# Recognition of a gamma-butyrobetaine hydroxylase-like domain by a minibinder

The target is a gamma-butyrobetaine hydroxylase-like N-terminal domain-containing protein from Rhodospirillaceae, or possibly one domain of it.

Target sequence: MSTEAKYGVPSGLNPQSQYQQAGRPACTDVRYISAEKRLEVAFEDGKQFAFTAEFLRVESPSAEVQGHGPSQKTLVPGRRHVGIIGIEPVGTYALRLRFDDLHDTGLYSWEWFYDHGHSQDALWQDYLQRLDARGLSRDPRGR

Starting binder, 65 residues: MSLEAALRNAVLRIRLQLGDGSMEYVRSREGVYLRLENIDEETARRFLRYNREDFRAWEELRRER

Structure prediction before any mutation:
């Protein structure tokens, strides 16, 4: 069953301000594939990145995860199977992501996606090392 | 406005593949285009629940049917 609908431009969206952000390209396309728990993003400069929902969850820019500085960053285990259950555009510069573990306080800017797209392999290796050092796992514990 | 016209003027496109269903959201200077395939409206609304401006307009269009 197919439904199409058209609306006026939502309040607060300004294409000109999008091109003036921080010197990073703007994101133009977002795709979420629930079966693979994968978010794909594309930027106006032609770059594209893919992130697992797990990576997005454990590296969340939320203060709950990042704290007030690098030394206060929380190590988040047990998220191997986390999925995204909500995506909300915020202004012209970011997405809010809602995860099925009820985490919804992260605001992911286009700058965040661009920078983490370039650095995600290194961050992922660091995350795995930090889990191992504490005897923690990506797998949820039992009940 | 056609999907092709919406995509030429798009500021942001969001595509969701939710099992056998899919959702495409295109925001442009001229408006918002929304297409649902094999997905009910309640599931789509739950996914976009916190974007009230877009859902309000979508709800008004739904009532005309």

The site centres on an exposed strand edge. The binder's first strand pairs with the target backbone from Thr28 to Ser34, while binder Ile14, Tyr25, Phe47 and Tyr50 cover a neighbouring surface that includes target Ile87, Pro89 and Arg98.

All structures and outcomes described here are computed predictions, plausible but unverified by experiment. Each mutant is made from, and compared with, the best binder so far, called the current lead.

## 1. R29Y and L34H

Binder Arg29, in a loop, rests against target Pro15, while Leu34, in the third strand, has no steady partner. Predicted affinity declines steeply from that of the starting design. No reliable pose emerges, and neither replacement can be singled out as the cause.

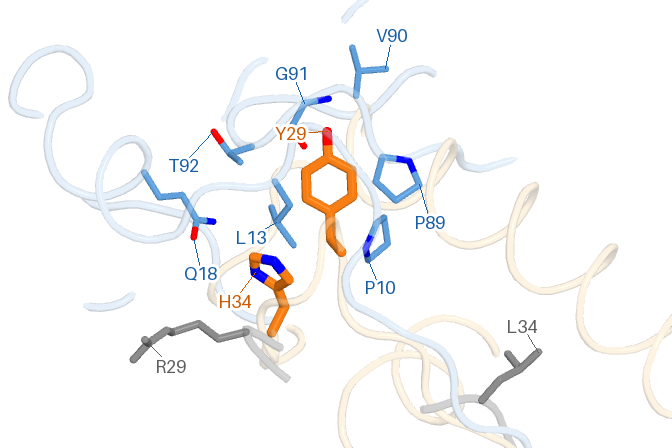
R29Y and L34H overlaid on the earlier pose, with old side chains gray, new ones orange, and target residues, including Pro10, Leu13 and Pro89, blue. Dashes in these pictures mark polar contacts in a single prediction; a bond that most other predictions lack is treated as absent in the text.

## 2. Y50E

Binder loop residue Tyr50 lies against target Arg98. The Y50E mutant is predicted to bind far worse. Glu50 forms a salt bridge with that arginine but also approaches target Glu88, so repulsion and lost aromatic packing probably outweigh the ion pair.

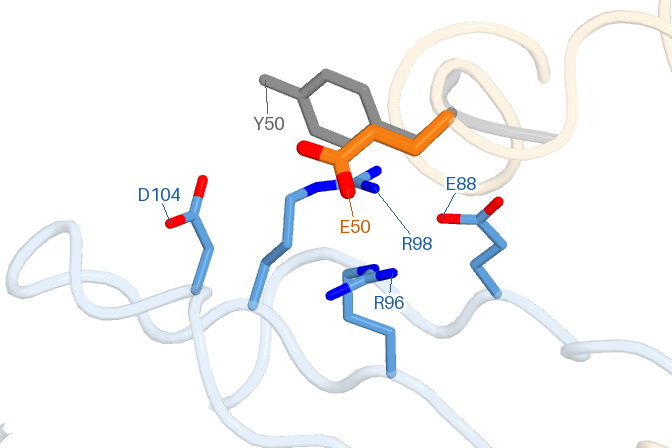
Y50E with target Glu88, Arg96, Arg98 and Asp104.

## 3. I14Q and R65I

Binder Ile14, in the first strand, nestles against target Val30 and Pro89; the binder's terminal Arg65 makes no lasting contact. Once I14Q and R65I are introduced, the modelled interaction weakens greatly. The binder cannot be placed reliably. A polar amide plausibly suits this nonpolar patch poorly, although I14Q is not tested alone.

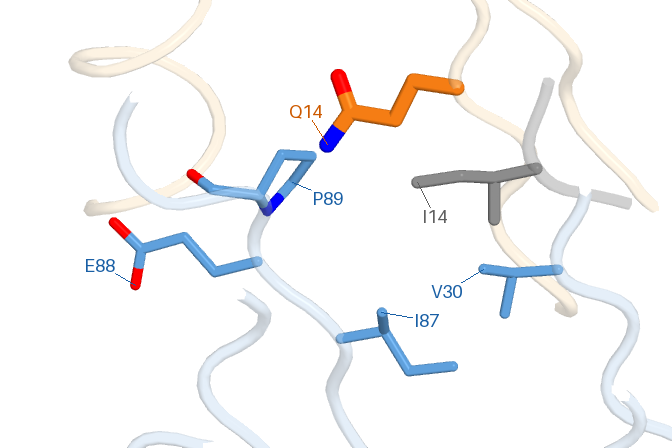
I14Q overlaid on the earlier pose, with target Val30, Ile87, Glu88 and Pro89.

## 4. R15I

Binder Arg15, also in the first strand, forms a salt bridge with target Asp29 and lies against the like-charged target Arg31. The R15I mutant is expected to associate about as readily as the current lead. Ile15 retains backbone hydrogen bonds to target Val30 and Tyr32 and still touches Arg31. Relief of repulsion may offset the lost salt bridge.

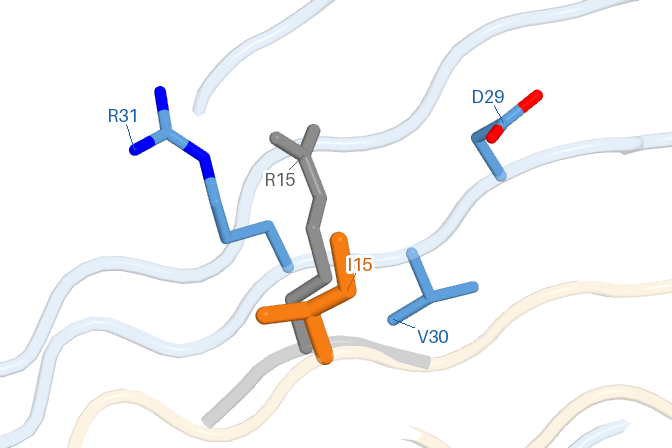
R15I with target Asp29, Val30 and Arg31.

## 5. R13K and N38E

Binder Arg13 pairs with the backbone of target Thr28 and Val30 and touches Asp29; binder loop residue Asn38 has no steady partner. Computed affinity stays roughly level. Lys13 preserves the pairing and adds a salt bridge to target Asp29, which may be too exposed to contribute much.

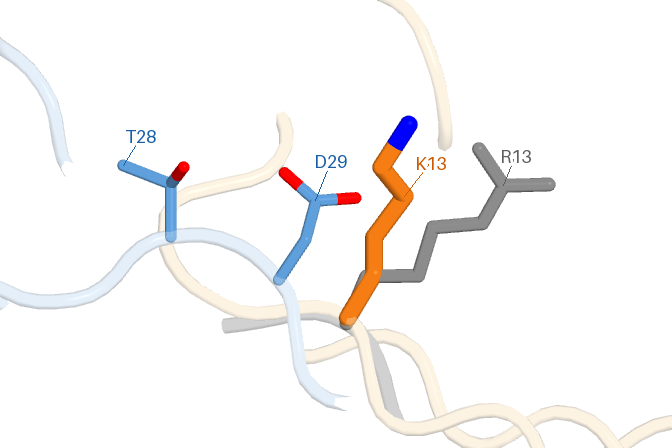
R13K with target Thr28 and Asp29.

## 6. E37R and N38T

Binder Glu37 ends the third strand and Asn38 follows it, neither in steady contact with the target. Together the replacements are predicted to be affinity-neutral. The new residues also lack partners. As the pose shifts, binder Leu48 meets target Pro89 and binder Ile14 leaves it, perhaps an even exchange.

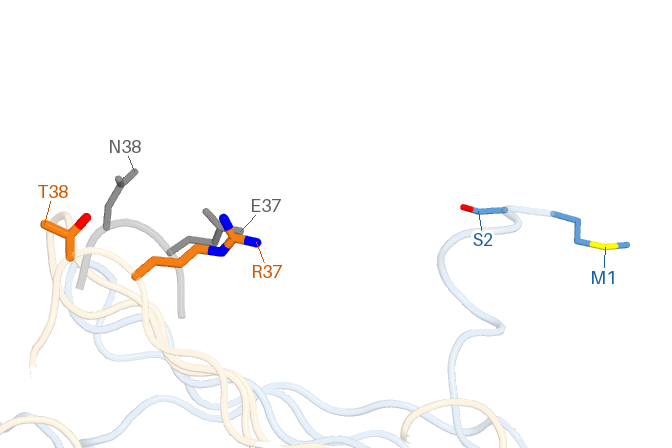
E37R and N38T with target Met1 and Ser2.

## 7. S28G

Binder Ser28, in the second strand, makes no persistent target contact. Predicted affinity shows no real departure from the current lead. Gly28 only grazes target Val9, suggesting that the serine side chain matters little to recognition.

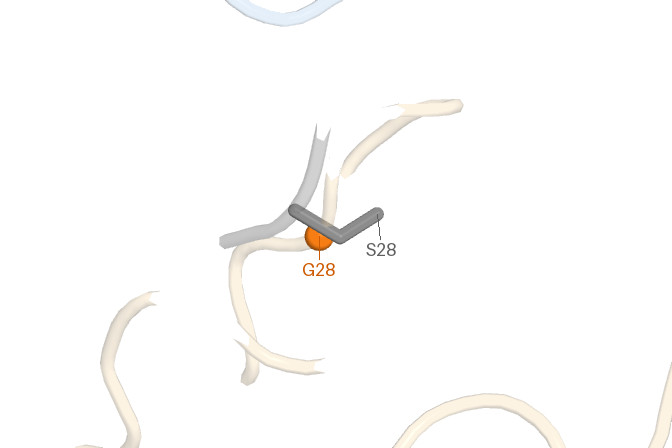
S28G, with no target residue near enough to draw.

## 8. E30W

Binder Glu30 occupies the loop between the second and third strands, without a steady target partner. The E30W mutant is predicted to bind much worse. No dependable pose is available to explain this; the bulky indole may crowd the target or disturb the turn.

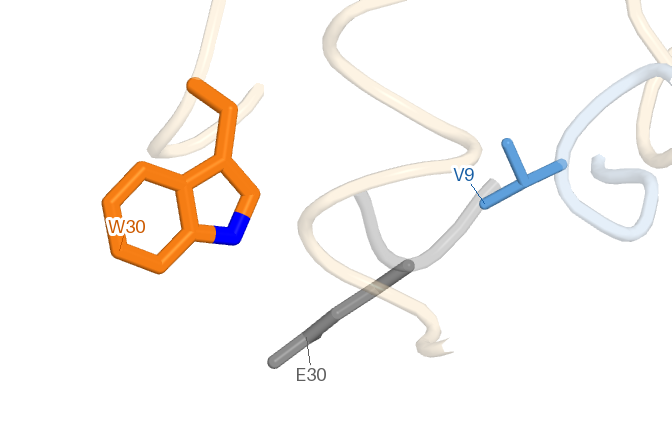
E30W overlaid on the earlier pose, with target Val9.

## 9. E30F

The same unengaged binder glutamate now becomes phenylalanine. With E30F in place, the computed interaction weakens sharply. The pose is again uncertain. The shared result suggests that this loop tolerates large aromatic groups poorly, or depends on its acidic residue.

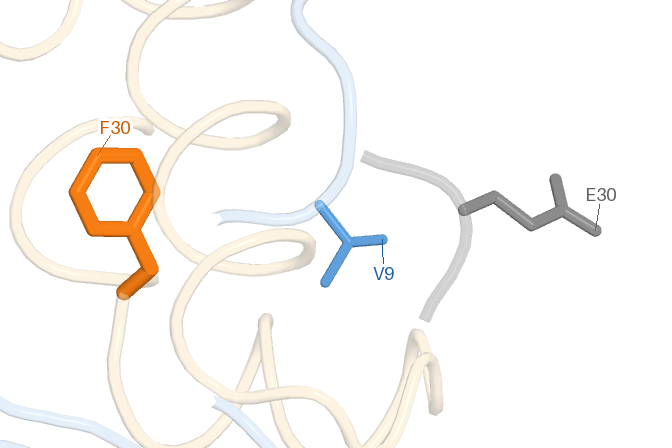
E30F overlaid on the earlier pose, with target Val9.

## 10. R52P

Binder Arg52 begins the third helix and has no steady target contact. The R52P mutant is expected to associate more readily, and it becomes the current lead. Pro52 has no partner either, but the pose shifts: binder Tyr33 meets target Tyr7, binder Glu41 forms a salt bridge with target Lys6, and binder Phe47 reaches target Ile84. Proline often suits the start of a helix, and may act indirectly by restricting the backbone.

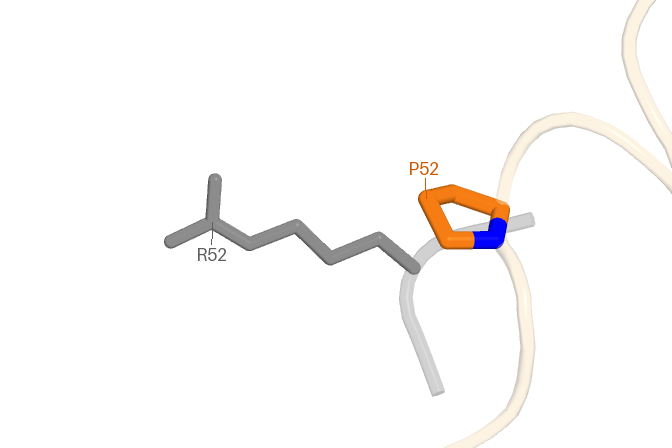
R52P, with no target residue near enough to draw.

## 11. Y33F and W58Y

Binder Tyr33, in the third strand, touches target Tyr7, and binder Trp58, in the third helix, covers target Lys6, Tyr7 and Gly8. The mutant's predicted affinity stays about level with the current lead. Neither new ring holds a steady contact, which suggests that this packing is dispensable.

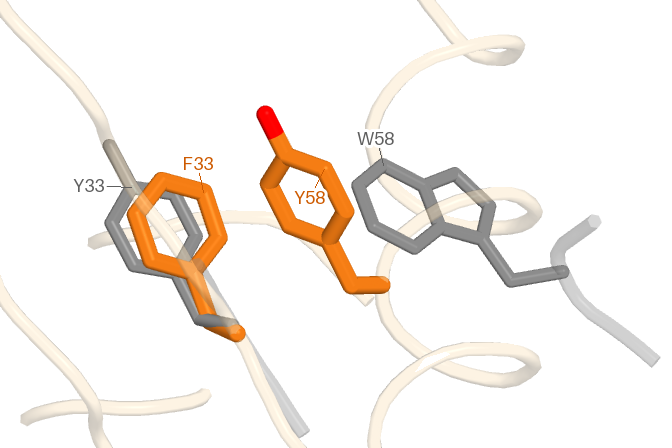
W58Y and Y33F, with the old binder overlaid on the new pose and no target residue near enough to draw.

## 12. E53A

Binder Glu53, in the third helix, brushes target Ser11. The replacement is modelled as affinity-neutral. Ala53 has no steady partner, and a shift in pose separates binder Tyr33 and Glu41 from target Tyr7 and Lys6. Those contacts therefore seem unlikely to explain the benefit of R52P.

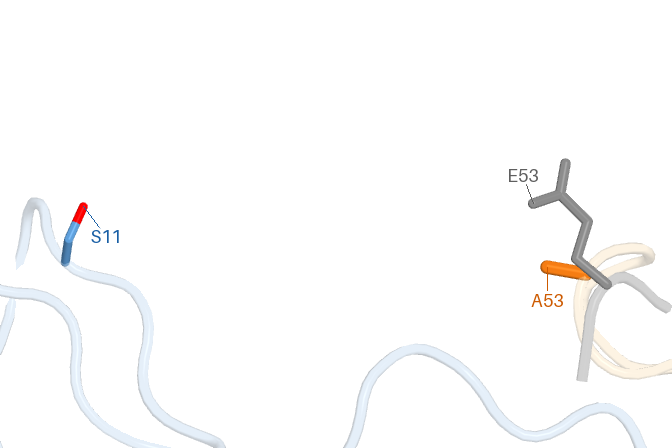
E53A with target Ser11.

## 13. L3M and L18I

Binder Leu3, in the first helix, lightly touches target Tyr7, while binder Leu18, in the first strand, skims target Tyr32 and Ser34. Predicted affinity declines from the current lead. In a shifted pose, binder Met3 gains packing and a backbone hydrogen bond with target Glu4, but Ile18 grazes only target Ser34, and binder Gly19 loses its hydrogen bond to that serine. Disturbance of the strand's end may be responsible, though the replacements are not separated.

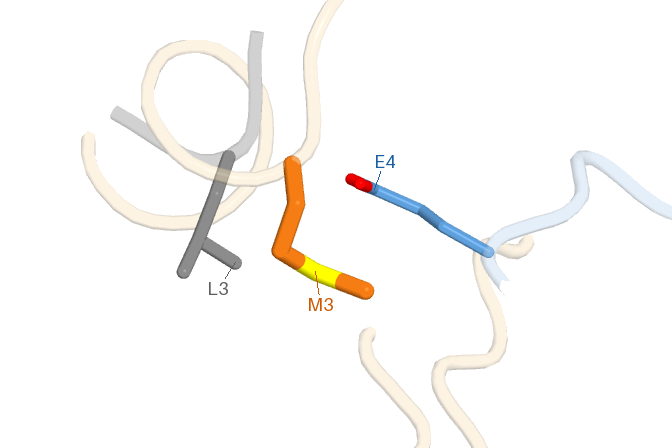
L3M with target Glu4.

## 14. Q17W

Binder Gln17, in the first strand, hydrogen-bonds to target Arg31, touches Ile33 and pairs with the backbone of Tyr32 and Ser34. The Q17W mutant is predicted to bind about as well. Trp17 loses the bond to target Arg31 but keeps the rest, so the backbone probably matters more here than the side chain.

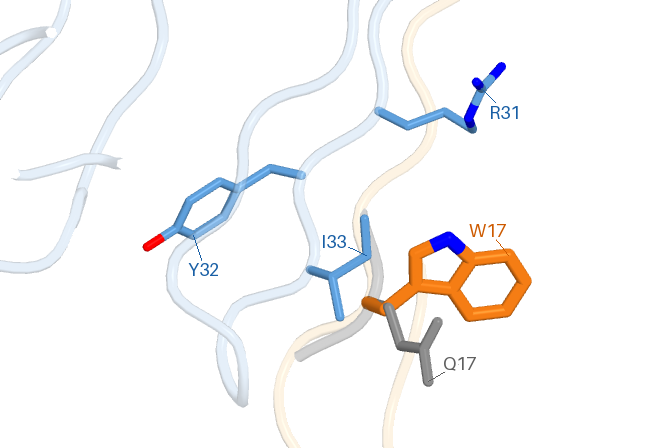
Q17W with target Arg31, Tyr32 and Ile33.

## 15. E30D and Y33W

Binder Glu30 has no steady partner, and binder Tyr33 rests on target Tyr7. Once E30D and Y33W are introduced, the modelled interaction persists at about the same strength. Trp33 settles against target Lys6, which binder Asp30 just reaches. Unlike the aromatic replacements, aspartate keeps position 30 compact and acidic, which may explain its acceptance.

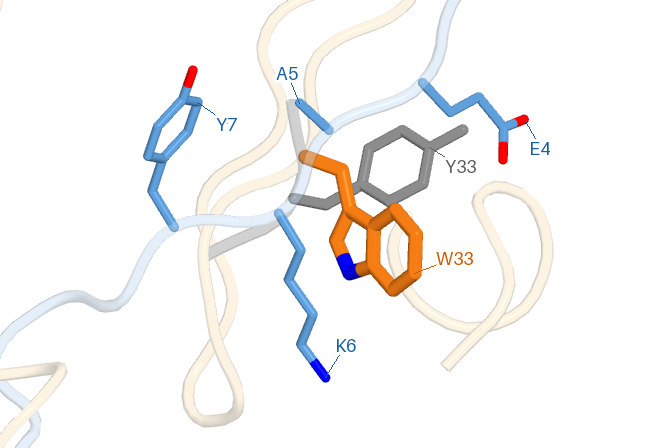
Y33W with target Glu4, Ala5, Lys6 and Tyr7.

## 16. E37Q and A44L

In the current lead, binder Glu37 hydrogen-bonds to target Thr3, while binder Ala44, in the second helix, has no steady target contact. The mutant is expected to associate more readily, and both replacements are carried forward with R52P.

Gln37 only brushes target Met1 and Ser2, and Leu44 stays out of contact. The pose shifts, however, so that binder Val32 pairs with the backbone of target Tyr7 and binder Leu12 reaches target Cys27. Leucine might improve the binder's internal packing, or the neutral amide might ease approach to the target's N-terminus; neither can be credited alone.

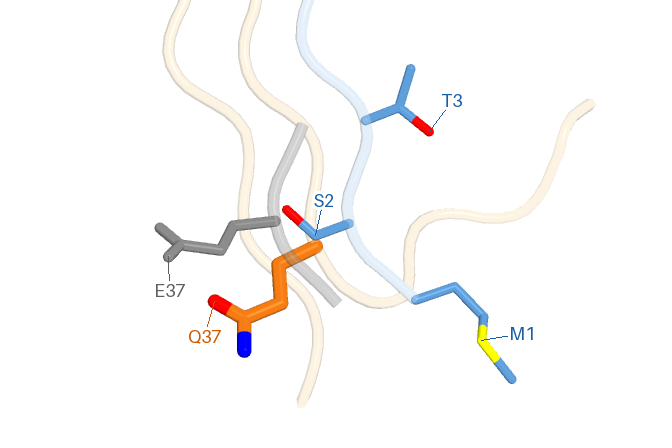
E37Q with target Met1, Ser2 and Thr3.

## 17. R15I and Y50E

Binder Arg15 retains its salt bridge to target Asp29, and binder Tyr50 now lies across target Glu88, Val90 and Arg96. Computed affinity sinks far below the current lead. There is no trustworthy pose. The result resembles that of Y50E alone and is consistent with an unfavorable carboxylate near target Glu88, although R15I may contribute.

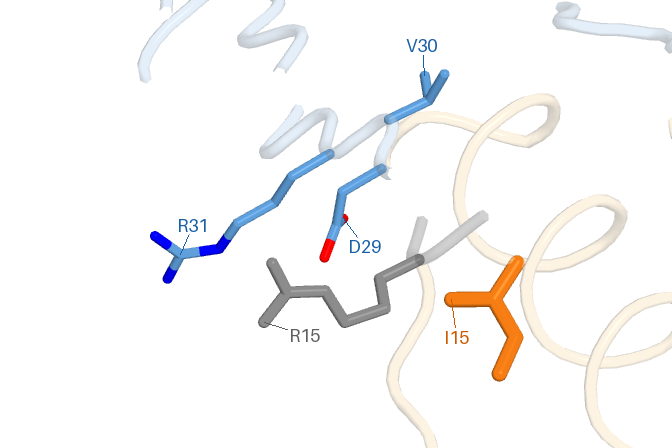
R15I overlaid on the earlier pose, with target Asp29, Val30 and Arg31.

## 18. R15I and E53A

Binder Arg15 contacts target Asp29 and Arg31, and binder Glu53 now rests against target Pro10. The pair of replacements is predicted to be strongly affinity-reducing. No reliable pose shows why. Each was neutral in an earlier lead, so either their costs compound or the current lead depends more on these side chains.

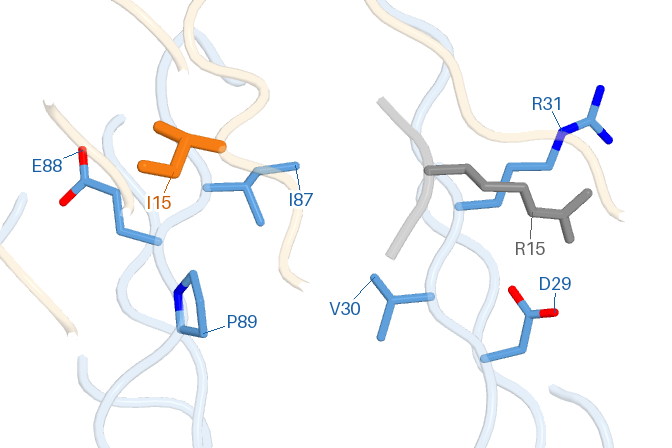
R15I overlaid on the earlier pose, with target residues including Asp29, Arg31, Ile87 and Pro89.

## What the target asks of a binder

The best design overall is mutant 16, which carries E37Q, A44L and R52P. It is predicted to bind better than the starting design, and its interface is modelled with confidence.

Final sequence: MSLEAALRNAVLRIRLQLGDGSMEYVRSREGVYLRLQNIDEETLRRFLRYNPEDFRAWEELRRER

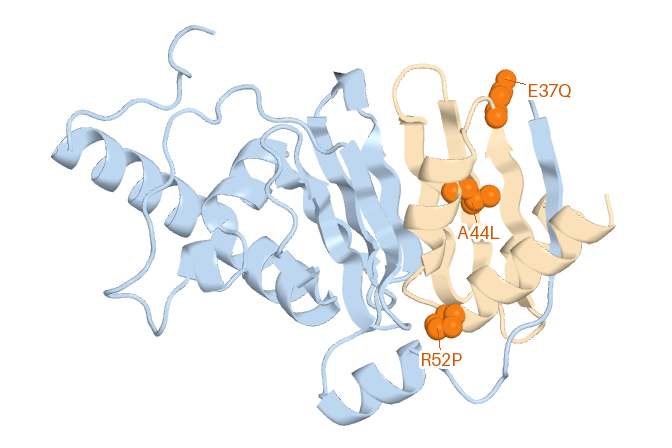
The whole final complex, with the target pale blue, the binder pale orange, and the E37Q, A44L and R52P side chains as orange spheres.

The predictions favor backbone pairing along the target's strands. Binder Arg13, Arg15 and Gln17 pair with the target between Thr28 and Ser34, while binder Val32, Leu34, Leu36 and Asn38 pair with target Tyr7, Ala5, Thr3 and Met1. Side chains at binder positions 13 and 17 appear adaptable, accepting lysine and tryptophan respectively, whereas Arg15 is safer retained opposite target Asp29.

Beside this pairing, the favored design presents nonpolar and aromatic groups: Leu12 against target Trp110, Ile14 against target Val30 and Pro89, Phe47 against target Pro89, and Tyr50 across target Glu88, Val90 and Arg96. The predicted gains come from residues with little direct contact, namely proline at the start of the third helix and Gln37 together with Leu44, which probably influence how the binder sits.

The predictions disfavor glutamate at binder position 50, large aromatics at position 30 and, less certainly, a polar residue at position 14. They also caution against assuming that individually neutral replacements remain neutral when combined in a new lead.